# Shaping a minibinder against a DUF3805 domain

A phenylalanine on one of the target's helices marks this site, with hydrophobic strand residues nearby and acidic side chains around them. The target is a DUF3805 domain-containing protein from Gammaproteobacteria, and the binder is a helical miniprotein of 74 residues. Every structure and binding effect described here is a computational prediction, not a measurement.

Target sequence: MQMLETDWWTIELPPEWEAEQDDEVVVIEDEDGVSCIEISSLVREDGVVSDADLAGFSLDLREEGHTSRPVSVGAWRGELFVHDDAEHHWREWFLRQGGHFVYIAYHCLLEHKHMDDAAVDEILATLEPRNAA

Starting binder: MKKRFSFLFERIYGFVLRELEEYLELIPPKFKKEFSKILDDGLSEEEIEKILEEIKDEIFEIAQLFSEAKRARR

Modelled complex:
């Protein structure tokens, strides 16, 4: 495991997973090209991220007819949407911790559905917000 | 080589498009012109990204306003 650190959070990656950061967006892929994780974040300057914030950001998915379930990922809480389109299997998290919001999108081809779920869950369980203290 | 939007940006853009027509009066006046352009002109992804970056500090407030307005309509 090696640690990836951004200004907003840290995550631990197994050696077979590679990351590329472009501004505020981090894309993480396994070396076989089977799975892709994208992490984006926003920080509220003077308050906490609320469930209403999460509902607003996920409105697009709900209007498309998708439903969520409540989840906890390490110290983060929020909602998870799981859905397929014509080509890909998607898992989309809308998570909050204090003033931090993270959005995580996982996708793979439908034929690879669920192959990497345990590895992805283990990786995301290491996601921690950076505290300004 | 290629510039792409984040998936979060696409979710925010889809959210803004769905709600903007019904709730344009909730948008702070200083951004109302930019949001009206999104509805009318079909801006490029780059132009939309610039507008959303200009309102980034208010994105949480806008999302709450639209979500609350949507719930009240039910």
């Amino acid at each position: 495991m090696q640690m990836l650190e951004t200004d907003w959070w840290t995550i631990e990656l197994p050696p077979e997973w590679e990351a590329e950061q472009d501004d505020e967006v981090v894309v993480i892929e396994d070396e076989d090209g089977v799975s892709c994780i994208e992490i984006s974040s926003l920080v509220r300057e003077d308050g906490v991220v609320s469930d209403a914030d999460l509902a607003g950001f996920s409105l697009d998915l709900r209007e498309e007819g998708h439903t969520s379930r409540p989840v906890s990922v390490g110290a983060w809480r929020g909602e998870l949407f799981v859905h397929d389109d014509a080509e890909h299997h998607w898992r989309e998290w809308f998570l909050r911790q204090g003033g931090h919001f993270v959005y995580i999108a996982y996708h793979c081809l439908l034929e690879h559905k669920h192959m990497d779920d345990a590895a992805v869950d283990e990786i995301l369980a290491t996601l921690e917000p950076r505290n300004a203290a | 080589m290629k510039k792409r939007f984040s998936f979060l940006f696409e979710r925010i853009y889809g959210f803004v498009l769905r709600e903007l027509e019904e709730y344009l009066e909730l948008i702070p006046p200083k951004f109302k012109k930019e949001f009206s352009k999104i509805l009318d002109d079909g801006l490029s992804e780059e132009e939309i990204e610039k507008i959303l970056e200009e309102i980034k500090d208010e994105i949480f407030e806008i999302a709450q306003l639209f979500s609350e307005a949507k719930r009240a309509r039910r």

At the start, binder helix 1 lays Phe7 and Leu8 on the target's strands and offers Arg11 to its acids, while helix 3 sets Phe60 against target Phe57. Each step is compared with the reference, the best design so far. Changes always refer to the binder.

## 1. A63I

Against the target, the A63I variant is predicted to perform better than the reference. Ala63, on binder helix 3, only grazes target Phe57, whereas isoleucine rests on both Phe57 and Gly56. Glycine leaves room on a helix surface, and the larger hydrophobic side chain probably fills it. Although binder Phe15 and Arg18 give up some packing, A63I is carried forward.

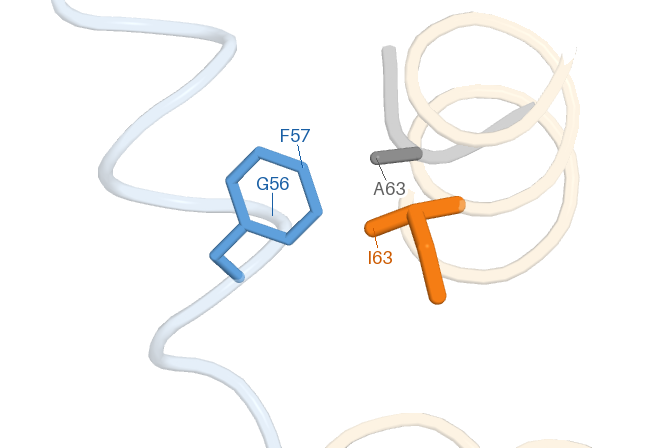
A63I beside target Gly56 and Phe57, with the old side chain gray, the new one orange and target residues blue. Dashes in these pictures mark polar contacts in a single prediction; a bond that most other predictions lack is treated as absent in the text.

## 2. L8F/D57E

In this model, L8F/D57E appears to leave the binder no better or worse at binding. On helix 1, Phe8 keeps leucine's contacts with target Ser40, Phe101 and Tyr103, adding Leu42 and a backbone hydrogen bond to Glu38. Binder position 57 stays acidic near target Glu45, and binder Arg11 loses its salt bridge to target Asp60. Gains and losses may cancel, and the reference stands.

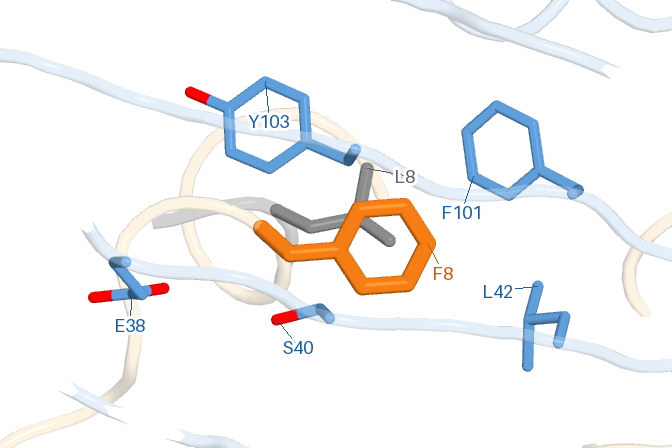
L8F with target Glu38, Ser40, Leu42, Phe101 and Tyr103.

## 3. F60M

Put simply, F60M is expected to make this binder stick far less tightly. Binder Phe60 sits among target Leu42, Val43, Arg44, Val49, Asp53, Phe57 and Phe101; with methionine, no reliable bound arrangement emerges. A flexible chain apparently cannot replace a flat ring of this size in the largely hydrophobic pocket. Phe60 stays.

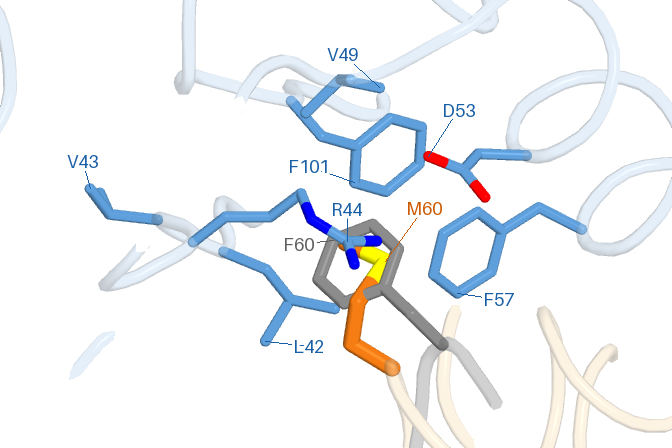
F60M among target residues including Leu42, Val49, Phe57 and Phe101.

## 4. S6T/I63L

The predicted effect of S6T/I63L, relative to the reference, is to reduce binding. Binder Ser6, in a loop, touches target Val25, and Ile63 covers target Gly56 and Phe57, but the variant cannot be placed with confidence. Leucine's different branching may fit less well, or threonine may crowd the loop. The two cannot be separated, and neither is kept.

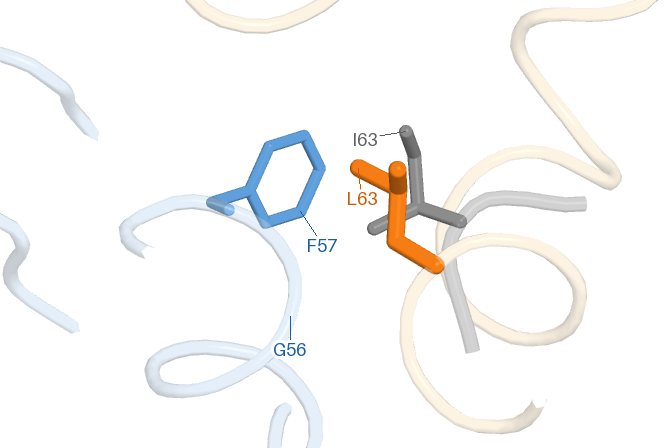
I63L next to target Gly56 and Phe57.

## 5. I59Q

Under I59Q, the modelled interface becomes weaker. Ile59, on binder helix 3, only brushes target Leu42 and Phe57, yet glutamine leaves the binding mode uncertain. Such light contact explains little, though a polar amide may be unwelcome beside this hydrophobic patch or may unsettle the binder's own packing. The reference holds.

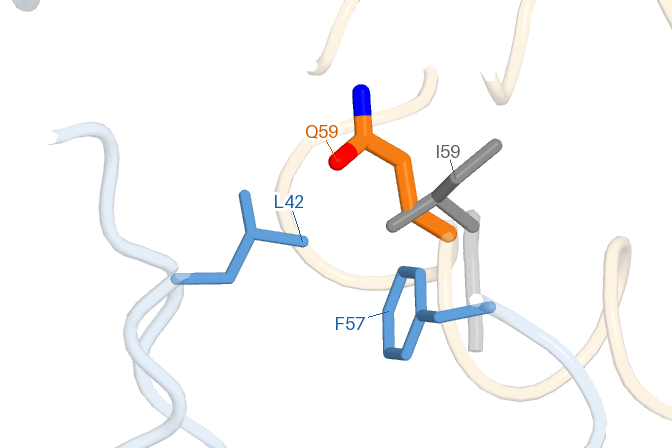
I59Q near target Leu42 and Phe57.

## 6. K56R/D57W

Against the target, K56R/D57W is computed to perform worse than the reference. On binder helix 3, Arg56 keeps lysine's salt bridge to target Glu24 and reaches Leu42. Trp57 removes the like-charge pairing with target Glu45, lies on Leu42, Val43, Arg44 and Phe57, and hydrogen-bonds to the Val43 backbone.

Meanwhile, binder Phe60 loses target Val43 and Val49. The new bulk may intrude on its pocket, a reminder that added contacts can come at a neighbor's expense. Both changes are dropped.

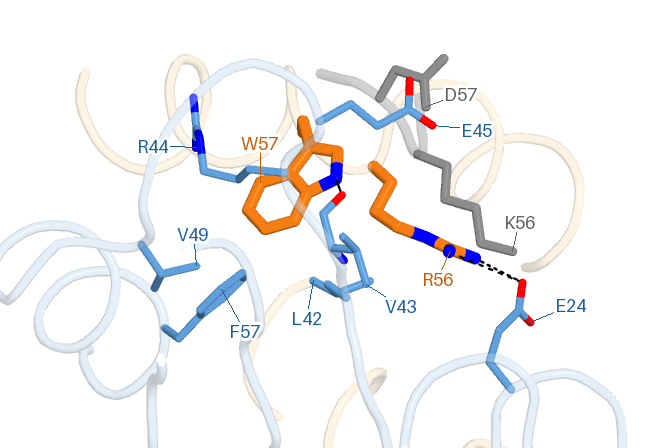
K56R/D57W with target Glu24, Leu42, Val43, Arg44, Glu45, Val49 and Phe57.

## 7. D57E/F60W

In this model, D57E/F60W appears to leave the binder worse at binding. Binder Trp60 retains phenylalanine's partners and adds a hydrogen bond to the backbone of target Val43, while Glu57 remains close to target Glu45. The contacts do not explain the decline. Since D57E is also part of the neutral step 2, suspicion falls on an oversized indole, though this is unproven. The reference is unchanged.

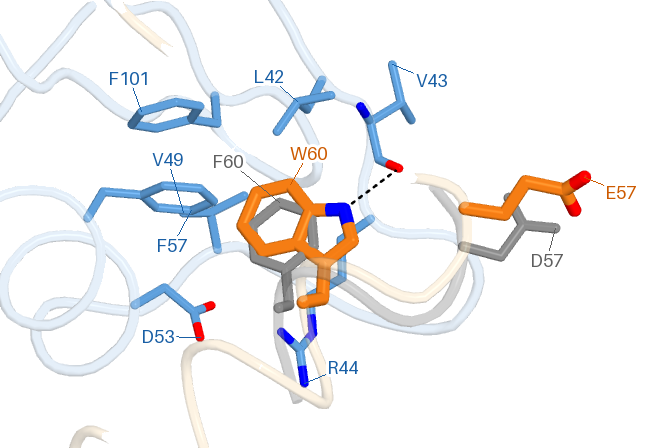
D57E/F60W with target residues including Val43, Val49, Phe57 and Phe101.

## 8. F7H/D57R

F7H/D57R is predicted to make the binder stick less tightly. On helix 1, His7 keeps phenylalanine's backbone hydrogen bond to target Glu38 and its packing on Glu38, Trp90, Tyr103 and Ala105, but loses His107. Binder Arg57 ends the repulsion with target Glu45 without finding a lasting partner. Either change could be responsible, and neither is retained.

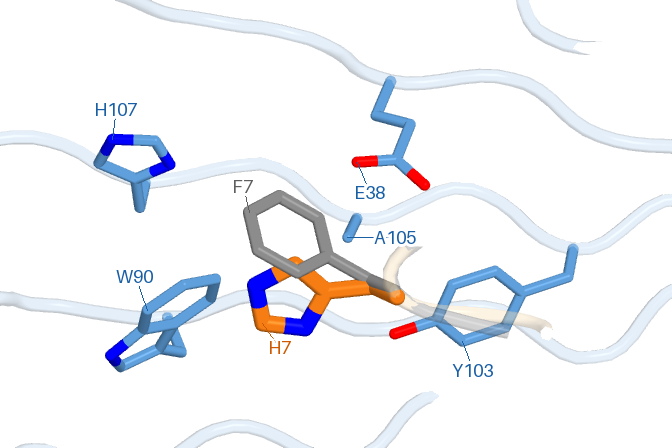
F7H against target Glu38, Trp90, Tyr103, Ala105 and His107.

## 9. K2I/R11K

Relative to the reference, K2I/R11K reduces predicted binding. Binder Lys2 lies in a loop with no stable target contact, whereas Arg11 forms salt bridges with target Asp60, Glu64 and Glu92 and leans on Leu61. The variant yields no trustworthy complex. Lysine keeps the charge but may lack the spread of hydrogen-bond donors this spot needs, although K2I could also contribute. The pair is discarded.

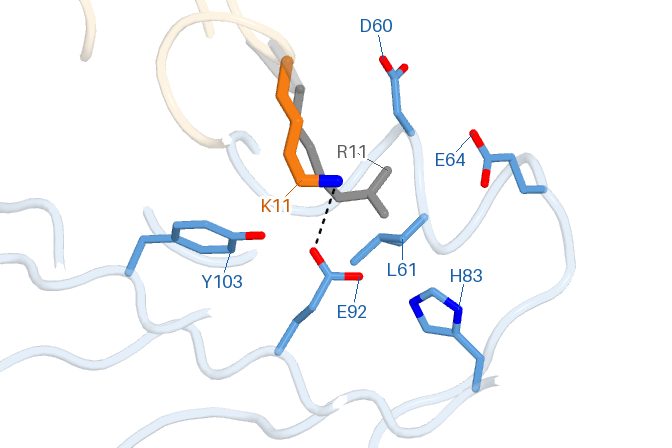
R11K near target Asp60, Leu61, Glu64 and Glu92.

## 10. R11H/S67N

Under R11H/S67N, the interface is expected to become stronger. Binder His11 trades arginine's salt bridges for hydrogen bonds to target Asp60, Glu92 and Tyr103, and nestles against Asp60, Leu61, Phe94 and Tyr103. An imidazole offers both polar nitrogens and a flat face, which plausibly suits this mix of acids and aromatics.

On binder helix 3, Asn67 just reaches target Ala52, where serine skimmed Gly56 and Leu59. Binder Arg18 and Lys70 lose salt bridges, but the clash of charges between binder Asp57 and target Glu45 also disappears. Histidine is the likelier contributor, though it is never tested alone. This becomes the reference.

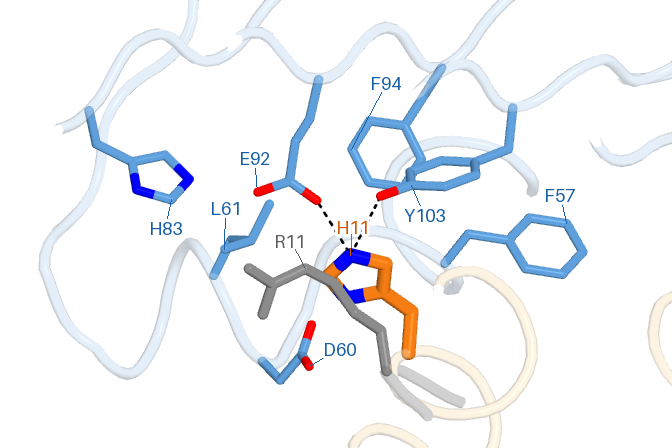
R11H among target residues including Asp60, Leu61, Glu92, Phe94 and Tyr103.

## 11. F7K/D41E

Against the target, F7K/D41E is predicted to outperform the reference. Binder Lys7 preserves the backbone hydrogen bond to target Glu38 and lies along Glu38, Trp90, Tyr103 and Ala105. It loses His107, as histidine does in step 8, so that contact seems dispensable. Lysine's long hydrocarbon stem can cover aromatic surface, and its charge may suit the acidic surroundings even without a salt bridge.

Binder position 41, in a loop, makes no persistent contact either way, while Arg18 gains a salt bridge to target Glu63. The changes share the credit and both go forward.

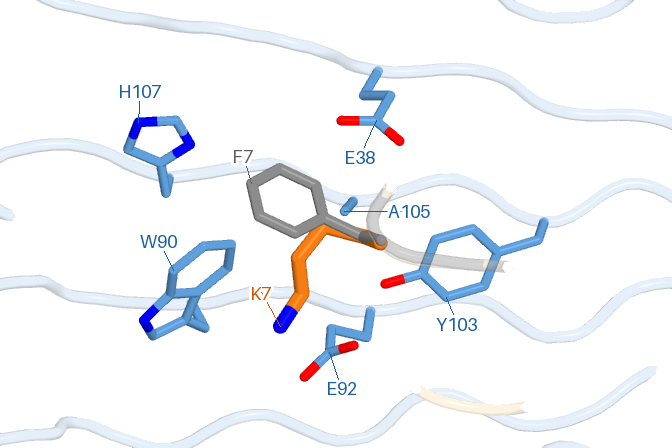
F7K with target residues including Glu38, Trp90, Glu92 and Tyr103.

## 12. F15Y/E61S

In this model, F15Y/E61S appears to leave the binder far worse at binding. On helix 1, Tyr15 rests on target Gly56 and Leu59 just as phenylalanine does, and binder position 61 stays off the interface. Binder Glu19 now approaches target Glu63, but that repulsion hardly accounts for so large a drop. A poorly accommodated hydroxyl is possible, as is serine destabilizing helix 3. Neither change survives.

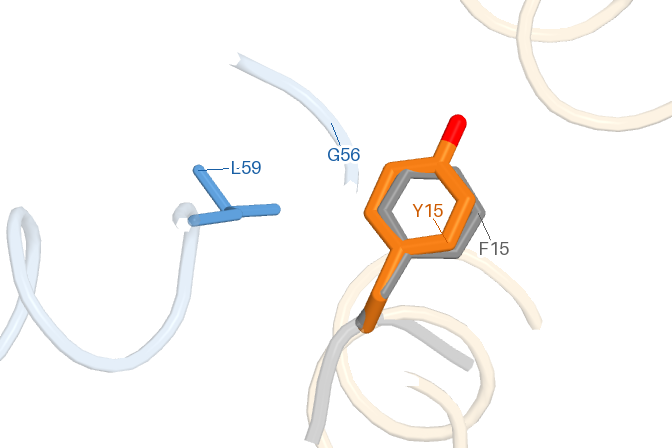
F15Y over target Gly56 and Leu59.

## 13. K7R/F15S

Put simply, K7R/F15S is expected to loosen the binder's grip greatly. Binder Arg7 gains a salt bridge to target Glu92 and a hydrogen bond to Tyr103, but stops packing on Glu38 and Ala105. Binder Ser15 hydrogen-bonds to the target backbone around Gly56 to Asp60 and still touches Leu59, yet no longer covers Gly56.

Binder Leu8 also loses target Phe57, and Arg18 its bridge to target Glu63. The new polar bonds seemingly fail to repay the lost packing. Both steps that replace Phe15 fare badly, though neither isolates it. The reference stays.

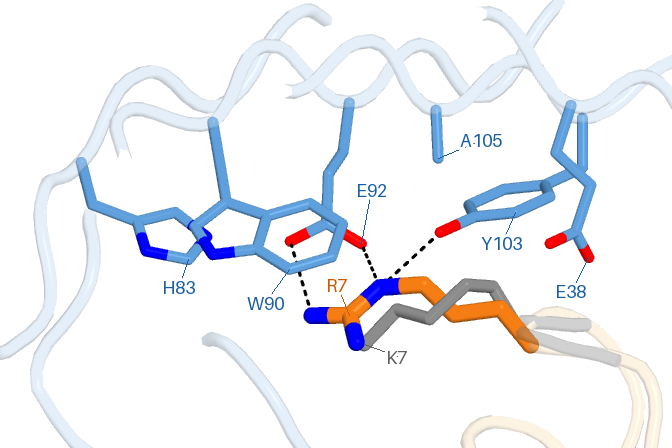
K7R with target residues including Glu38, Trp90, Glu92 and Tyr103.

## 14. F5M/E22K

The computed effect of F5M/E22K is to improve binding over the reference. Binder Glu22, on helix 1, has no regular partner, whereas Lys22 forms a salt bridge with target Glu63. Loop position 5 makes no lasting contact as either residue, but nearby binder Lys3 now pairs with target Asp22. Better charge matching at the rim is a reasonable explanation, and both changes are adopted.

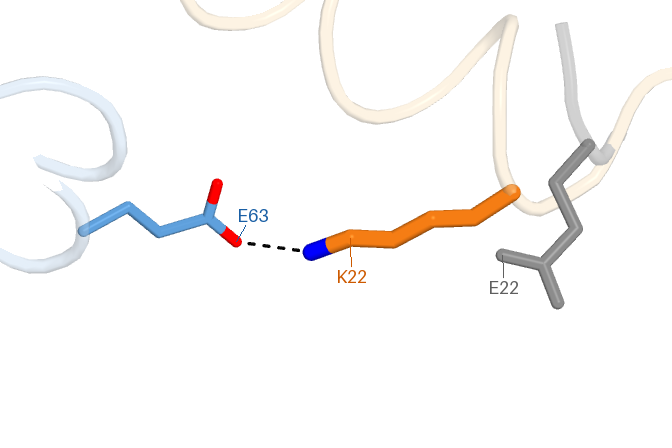
E22K beside target Glu63.

## 15. E19L/K37R

Under E19L/K37R, the modelled interface becomes stronger. Binder Glu19 packs on target Leu59, while leucine only grazes it, so direct hydrophobic contact is an unlikely cause. Position 37, on binder helix 2, does not engage the target in either form.

Removing an acid near an acidic surface may help, as may shifts elsewhere: binder Tyr23 now hydrogen-bonds to target Glu63 as Arg18 loses its bridge there, and binder Gln64 bonds to target Arg44. The pair joins the reference.

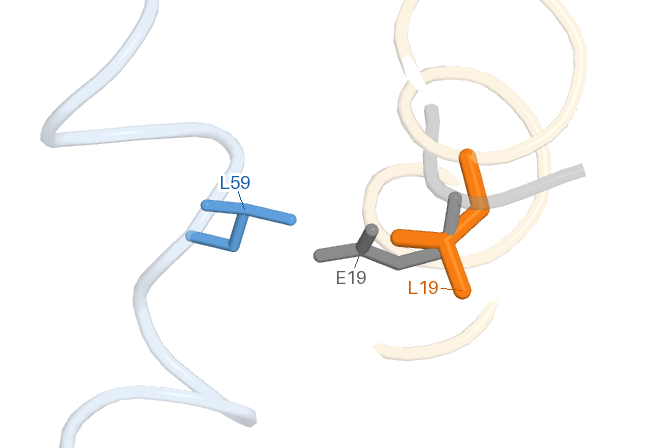
E19L next to target Leu59.

## 16. K7E

Against the target, K7E is predicted to perform far worse than the reference. Binder Lys7 lies across target Glu38, Trp90, Tyr103 and Ala105, and with glutamate no dependable complex forms. The shorter, negative side chain probably covers less aromatic surface and is repelled by target Glu38 and Glu92. This change is made alone, so the effect belongs to position 7. Lysine stays.

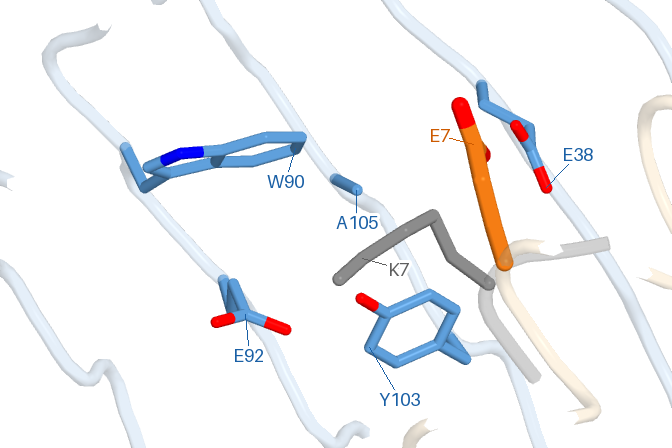
K7E laid onto the earlier design's pose, with target Glu38, Trp90, Glu92, Tyr103 and Ala105.

## What this target wants

The best design overall comes from step 15 and carries F5M/F7K/R11H/E19L/E22K/K37R/D41E/A63I/S67N. It is predicted to bind far better than the start, with a confidently modelled interface.

Final binder: MKKRMSKLFEHIYGFVLRLLEKYLELIPPKFKKEFSRILDEGLSEEEIEKILEEIKDEIFEIIQLFNEAKRARR

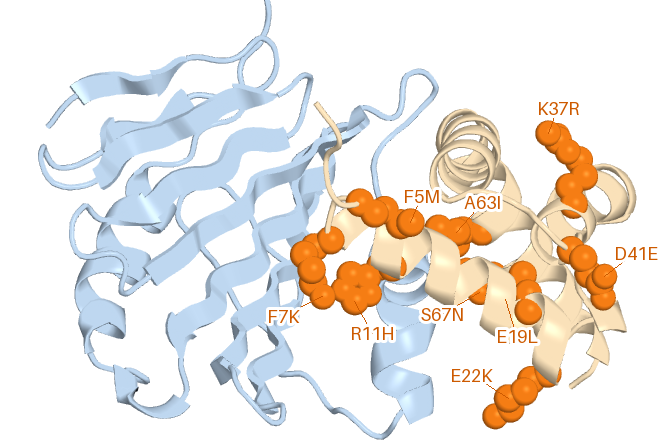
The final complex, with the target pale blue, the binder pale orange and side chains that differ from the start as orange spheres.

The predictions favor a hydrophobic center around target Phe57. Binder Phe60 fills the neighboring pocket, isoleucines at 59 and 63 flank it, and Leu8, Ile12 and Phe15 close in from helix 1. Where the target mixes acids with aromatics, they favor binder Lys7 and His11, which combine packing with polar character. At the rim, binder Arg18, Lys22 and Lys56 meet target Glu64, Glu63 and Glu24, respectively.

The clearest things to avoid in the binder are methionine at 60, glutamine at 59 and an acid at 7. Paired changes also suggest caution about replacing Phe15 or putting tryptophan at 57 or 60. In these models, extra hydrogen bonds and salt bridges are no guarantee of improvement, especially when existing packing is lost.